Client: My target is a DUF600 domain-containing protein: MTYEDLYRRIAQIVFSCGPKGARELIVKAELFADDEGGEYQFDYLDENGEPDWFEPDAQAIGDLTEALKDFQQYFVDNEMTEGKPVWNKCIVVINVPEESISIDVQYE
My starting nanobody is: QLQLVESGGGLVQAGGSLRLSCTASGSTFLAGWFRQGPGKEREFVAYILWFRGRTYYADSVKGRFTISRDNAKNTLYLQMNSLKSEDTAVYYCAARPNGRRPATVWGKGTRVTVSS

Predicted structure:
């Protein structure tokens, strides 16, 4: 699975569960070890730029967790951790009109 | 409870500059500025993500306004340059605290008047 395939997979999951009319979808994720899942904050900006929260259903959260853990593993498998433990926190931002995604991983 | 206090508003001539400040009483995830002009709906101005300082701007202010943050002081800034009469508004600081399903917190606003 390529880096681009992982980005596309994450984008599809988040985009599919975003509120109607959202201009930006914003996900803060902290992944826990192995089978413990993760902790999430889901925010969006509406068509007027006003912020609010949203909550995906359990299947979408499960799918997102799997996709993000596969993304974590990609960093490990491709030696992209620069000698540090792999990241467990990231921020995903989708610009809905432009159909673009960014994922900013956080090392600490 | 997260609290936001704006300052820096005032009267300025067109073409001038002002810097708005917003001090937060605690940590935030997203923070930004909105404004409401006379007889108009509140509109988005700029946002910043605390994590990497990623910024977003309304088209009407791009190139003229700069949002920034001082993490040590829990303070958000809006540098407003090349001000126009259309920028006259009450400017509100808004923040999304860290946490699940947070309510957006709004400041009370600071008035900016741009005279010709």
């Amino acid at each position: 699975m390529t880096y681009e395939d992982l980005y596309r997979r994450i984008a599809q999951i988040v985009f599919s569960c975003g509120p109607k009319g959202a201009r930006e979808l914003i996900v803060k994720a902290e992944l826990f070890a192995d089978d413990e899942g993760g902790e999430y904050q889901f925010d969006y900006l509406d068509e007027n730029g006003e912020p609010d929260w949203f909550e995906p259903d359990a299947q979408a959260i499960g799918d997102l967790t799997e996709a993000l853990k596969d993304f974590q593993q990609y960093f490990v498998d491709n030696e992209m951790t620069e000698g540090k433990p792999v990241w467990n926190k990231c921020i995903v931002v989708i610009n809905v009109p432009e159909e673009s995604i960014s994922i900013d991983v956080q090392y600490e | 409870q997260l609290q936001l206090v704006e300052s820096g508003g005032g009267l300025v001539q067109a073409g001038g500059s002002l810097r708005l400040s917003c001090t937060a009483s605690g940590s935030t995830f997203l923070a930004g500025w909105f404004r409401q002009g006379p007889g108009k709906e509140r509109e988005f101005v700029a946002y910043i993500l605390w994590f990497r300082g990623r910024t977003y701007y309304a088209d009407s202010v791009k190139g003229r306004f700069t949002i920034s943050r001082d993490n040590a002081k829990n303070t958000l800034y809006l540098q407003m340059n090349s001000l126009k009469s259309e920028d006259t508004a009450v400017y509100y600081c808004a923040a999304r605290p860290n946490g699940r399903r947070p309510a957006t917190v709004w400041g009370k606003g600071t008035r900016v008047t741009v005279s010709s």
Where do they meet?

Consultant: Mostly along the target's strands, where hydrophobic I26, L45, I91 and V93 lie among acidic E24, D43 and D104 and basic K28. Numbering runs sequentially along each chain, without an antibody scheme. All structures and outcomes here are computed, not measured.

Client: Does the R54Y change make the nanobody a weaker binder?

Consultant: Yes, it is predicted to be weaker. R54 rests against target V93 and hydrogen-bonds to target S102. The tyrosine cannot be placed reliably, so the cause is uncertain. The starting design remains the incumbent, the best so far and the basis for the next mutant.

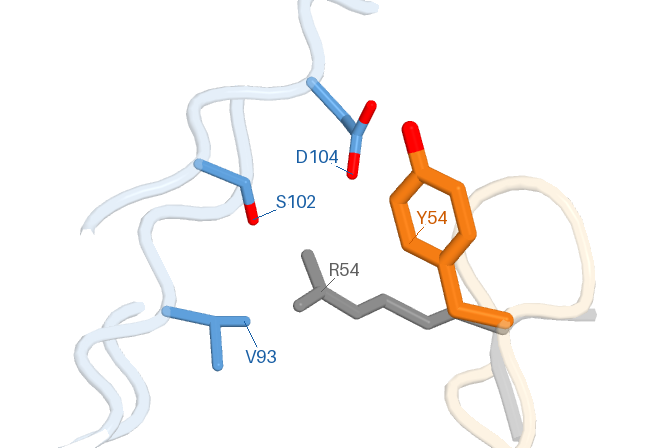
R54Y overlaid on the earlier pose near target V93, S102 and D104, with the old side chain gray, the new one orange and target residues blue. Dashes in these pictures mark polar contacts in a single prediction; some don't hold up in repeat predictions, and the text doesn't count them.

Client: Would F29L make the binder better?

Consultant: Probably not; predicted binding looks unchanged. Leucine keeps target I26 and Q41 but trades K28 and I91 for D43. Binder R52 and R54 switch to salt bridges, which may compensate. F29 stays.

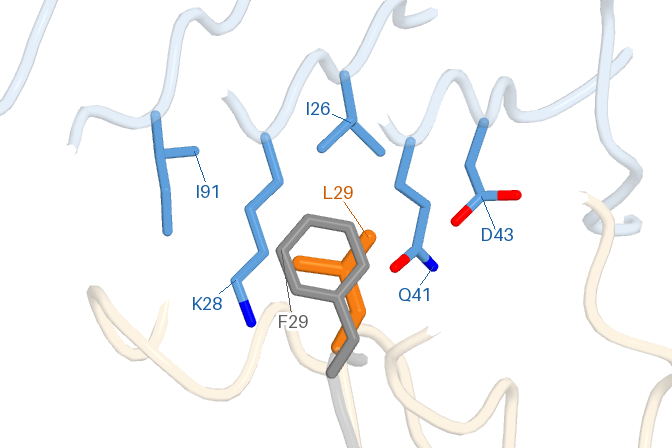
F29L among target I26, K28, Q41, D43 and I91.

Client: Suppose someone swaps in R52N. Is that an upgrade?

Consultant: Yes, a predicted upgrade. Arginine hydrogen-bonds to the backbone of target V105, whereas asparagine bonds to D104. The shorter side chain may seat the binder better, since packing also appears at target I26, D43 and W53. This mutant becomes the incumbent.

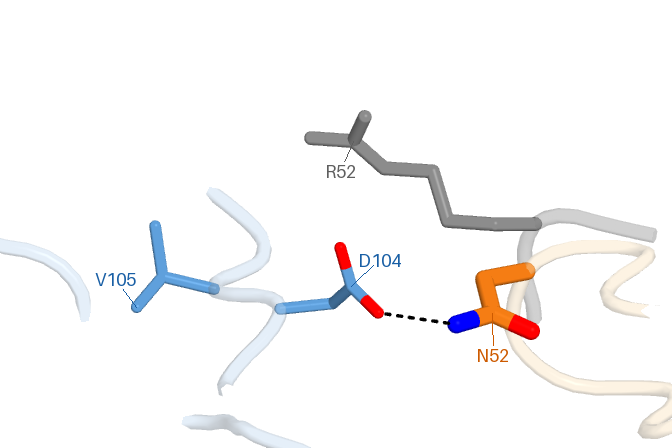
R52N beside target D104 and V105.

Client: Is it true that N52I+R54Y leaves binding unaffected?

Consultant: No, computed binding rises. I52 replaces the hydrogen bond with packing against target I91 and D104. Y54 keeps target V93 and bonds to E24 instead of S102, while binder Y47 also gains a bond to E24. Both changes carry forward, with neither credited alone. Given its earlier result, R54Y seems to depend on its neighbours.

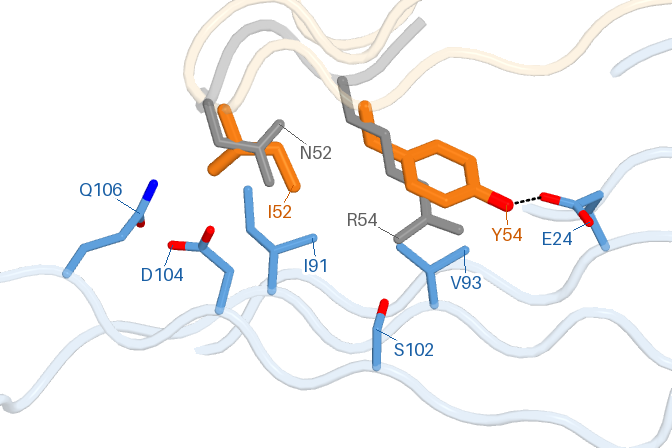
N52I+R54Y near target E24, I91, V93, S102 and D104.

Client: True or false: relative to the incumbent, R96K+R100P favors binding.

Consultant: False; it is predicted to disfavor binding heavily. R96 forms a salt bridge with target D43, and R100 with E55. Neither replacement has a dependable position. Disrupted bridges are a plausible cause, but the blame cannot be divided.

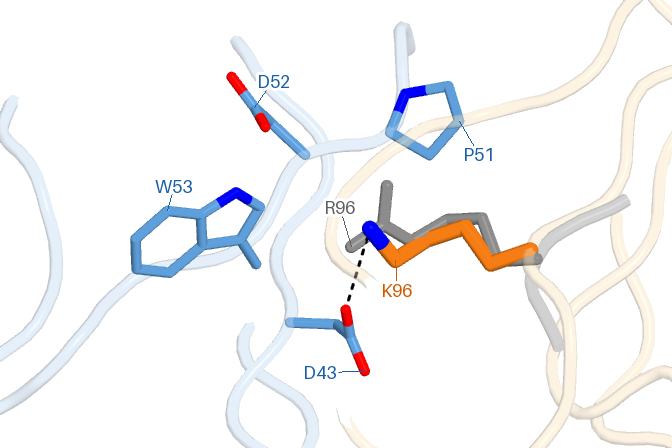
R96K near target D43, P51, D52 and W53.

Client: Does the Y54R+N98D mutant hold the target more tightly?

Consultant: Seemingly not; its modelled grip loosens. D98 turns a hydrogen bond with target K28 into a salt bridge, but R54 returns to target S102, and binder positions 47 and 54 both let go of E24. That loss may outweigh the new bridge.

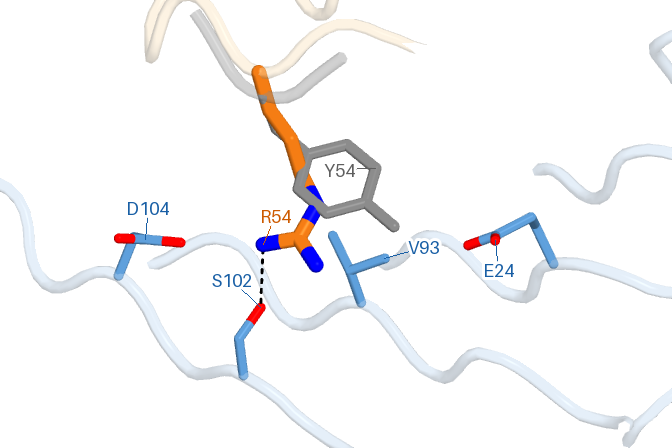
Y54R near target E24, V93, S102 and D104.

Client: Might Y54M make this a weaker binder?

Consultant: Yes, far weaker by prediction. Methionine's placement is unclear, but it lacks the hydroxyl and ring that seem to suit tyrosine to target E24 and V93. Y54 stays.

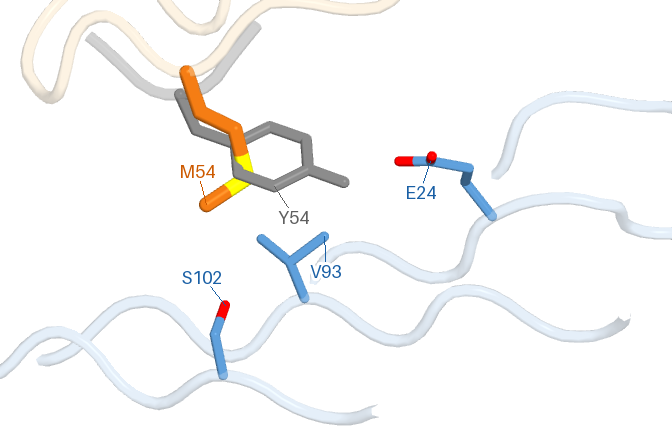
Y54M beside target E24, V93 and S102.

Client: Would F29V improve the binder?

Consultant: Probably not; it looks much worse in the predictions. F29 lies across target I26, K28 and Q41, while valine's position is unresolved. Since leucine is tolerated, valine may simply be too short or branch too near the backbone.

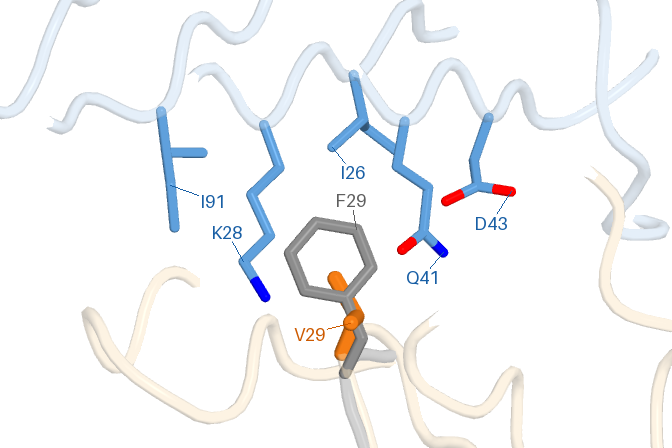
F29V among target I26, K28, Q41, D43 and I91.

Client: Suppose Y47N+P97N goes in. Is that an upgrade?

Consultant: No, a steep predicted downgrade. Y47 bonds to target E24 and covers I26 and L45, while P97's backbone bonds to Q41. Neither asparagine is placed with confidence. Losing the aromatic surface, proline's rigidity or both could be responsible.

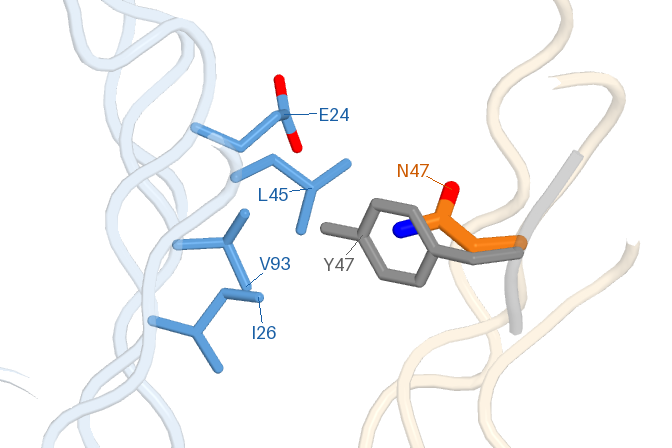
Y47N overlaid on the earlier pose near target E24, I26, L45 and V93.

Client: Is binding unaffected by R96G?

Consultant: No, it is expected to drop sharply. Besides pairing with target D43, R96 leans on P51 and D52. The mutant's geometry is uncertain, but glycine has no side chain for either job.

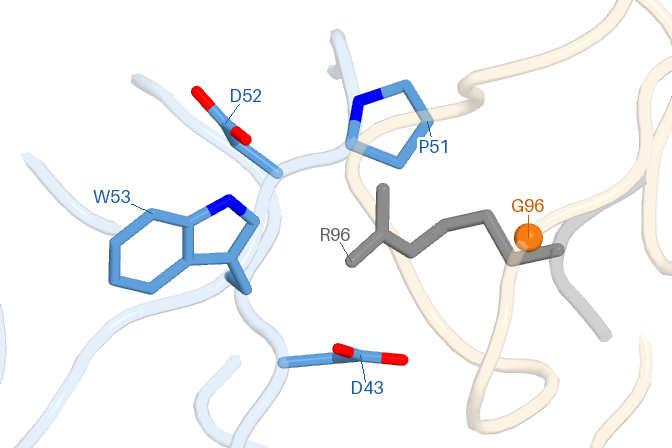
R96G overlaid on the earlier pose near target D43, P51, D52 and W53.

Client: True or false: F51E favors binding.

Consultant: True, and the predicted gain is large. F51 only grazes target Q106, whereas glutamate hydrogen-bonds to it and forms a salt bridge with K28. An underused hydrophobic ring apparently gives way to a charge that matches its surroundings. This mutant is the new incumbent.

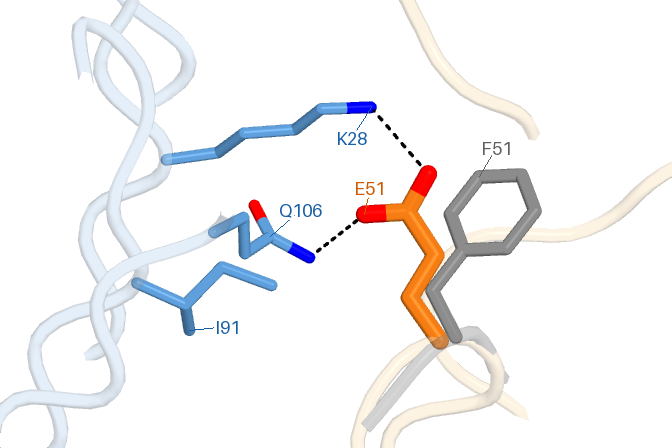
F51E beside target K28, I91 and Q106.

Client: Does the G99K mutant hold on more tightly?

Consultant: Seemingly not; its computed grip loosens greatly. The backbone hydrogen bond to target Q41 survives and nearby packing even grows, so the contacts don't explain it. Perhaps the loop needs a shape that glycine adopts more easily.

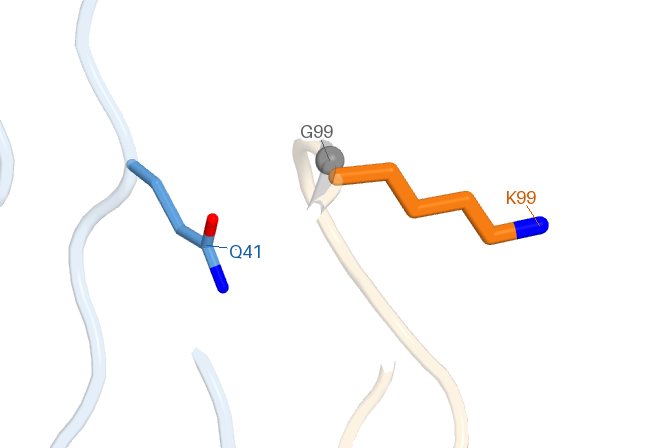
G99K beside target Q41.

Client: Can you tell me whether T104R weakens the binder?

Consultant: Yes, predicted binding is much weaker. Threonine only brushes target P51; arginine packs there and forms a salt bridge with E50. However, binder F34 and F44 lose contact with target G49 and L45 respectively, and binder Y47 loses its bond to E24. The added bulk may unseat that face.

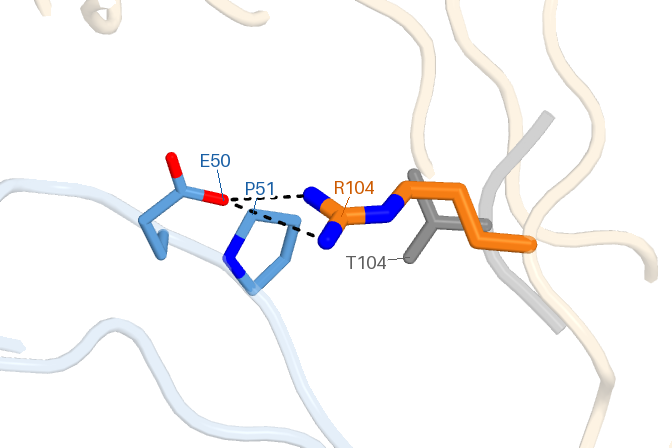
T104R beside target E50 and P51.

Client: Would R96S make the binder better?

Consultant: Probably not; the prediction is far worse. Serine still hydrogen-bonds to target D43, but gives up the salt bridge and the packing against D43, P51 and D52. A small polar group seems a poor substitute.

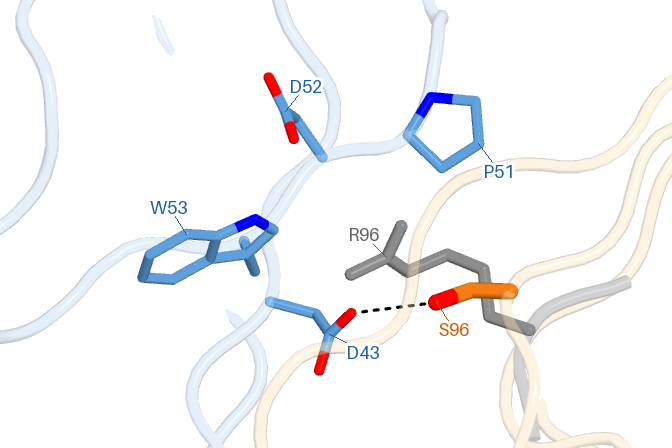
R96S near target D43, P51, D52 and W53.

Client: Would swapping in E51F+G99S be an upgrade?

Consultant: No, a major computed downgrade. F51 surrenders the bonds to target K28 and Q106, while S99 keeps the backbone bond to Q41. Undoing the earlier gain probably matters, though losing glycine may contribute too.

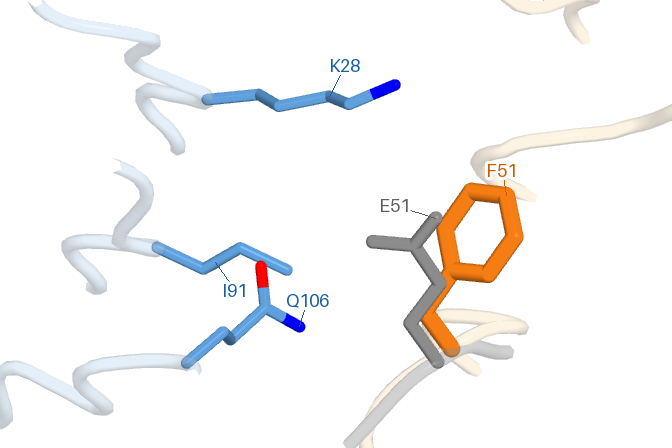
E51F beside target K28, I91 and Q106.

Client: Is it true that R96D leaves binding as it is?

Consultant: No, predicted binding falls a long way. Aspartate has no reliable placement, but it would replace arginine's salt bridge with a negative charge near target D43 and D52, likely causing repulsion.

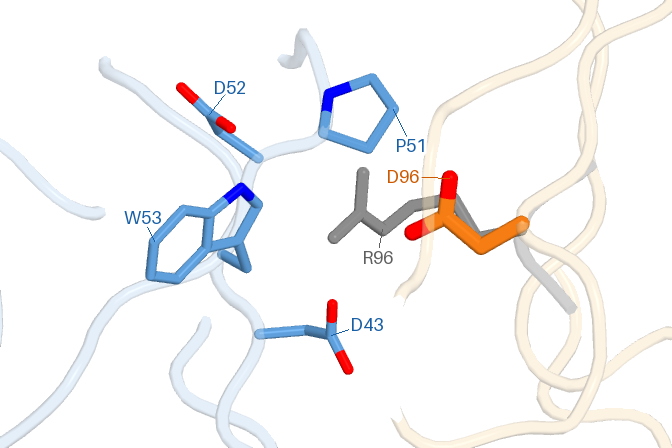
R96D near target D43, P51, D52 and W53.

Client: True or false: I52N favors binding over the incumbent.

Consultant: False; modelled binding is about the same. Both residues sit against target I91 and D104, and asparagine's added hydrogen bond to D104 brings no clear benefit. This hints that tyrosine matters more in the earlier N52I+R54Y pair. I52 stays.

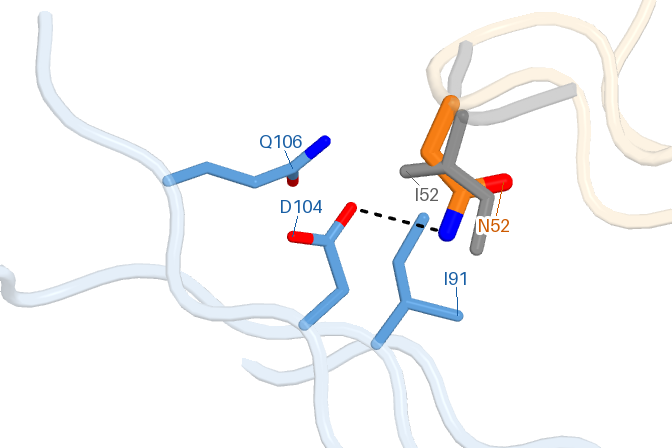
I52N beside target I91, D104 and Q106.

Client: Does the P102S mutant grip the target more tightly?

Consultant: Seemingly yes, by prediction. Like proline, serine scarcely reaches target Q41 and W53, so the benefit may be indirect. Binder F29, R96 and R101 gain packing against target I91, W53 and E55 respectively, though binder Y56 loses L45. Removing proline may let the loop settle. The change is kept.

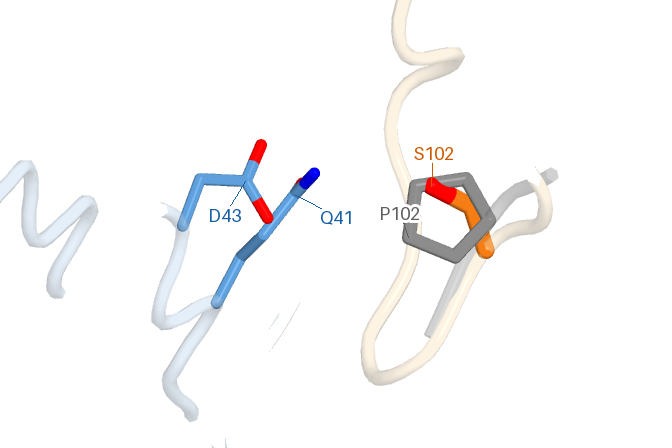
P102S near target Q41 and D43.

Client: Which design comes out best overall?

Consultant: The one carrying F51E+R52I+R54Y+P102S. It is predicted to bind far better than the start, with a confidently modelled interface. Its sequence is: QLQLVESGGGLVQAGGSLRLSCTASGSTFLAGWFRQGPGKEREFVAYILWEIGYTYYADSVKGRFTISRDNAKNTLYLQMNSLKSEDTAVYYCAARPNGRRSATVWGKGTRVTVSS

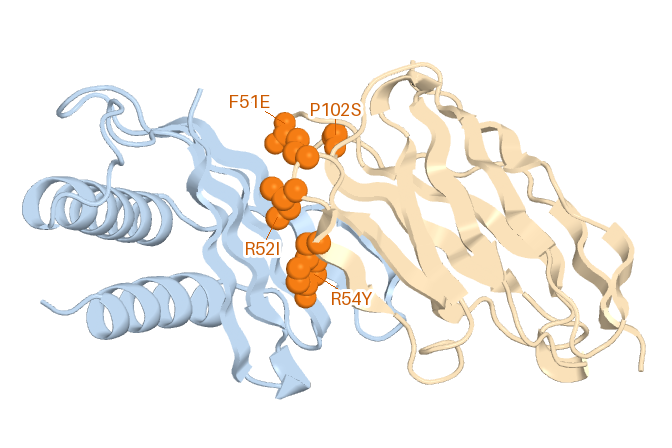
The final complex, with the target pale blue, the binder pale orange and side chains that differ from the start as orange spheres.

Client: So what does this target want from a binder?

Consultant: The predictions favor matched charges around aromatic packing. Binder position 96 wants arginine against target D43, and position 51 wants glutamate for target K28 and Q106. Binder R42 pairs with target E50, and R100 and R101 with E55, though none of these is changed alone.

They also favor a sizeable hydrophobic side chain at binder position 29, over target I26, and tyrosines at 47 and 54 facing target E24. Y54 looks useful alongside isoleucine or asparagine at 52, but not arginine. In the binder loop beside target Q41, glycine is preferred at 99 and serine over proline at 102.

They argue against replacing R96, shrinking position 29 to valine, or putting methionine at 54, lysine at 99 or arginine at 104. Even a new salt bridge can come with weaker predicted binding when established contacts are lost elsewhere.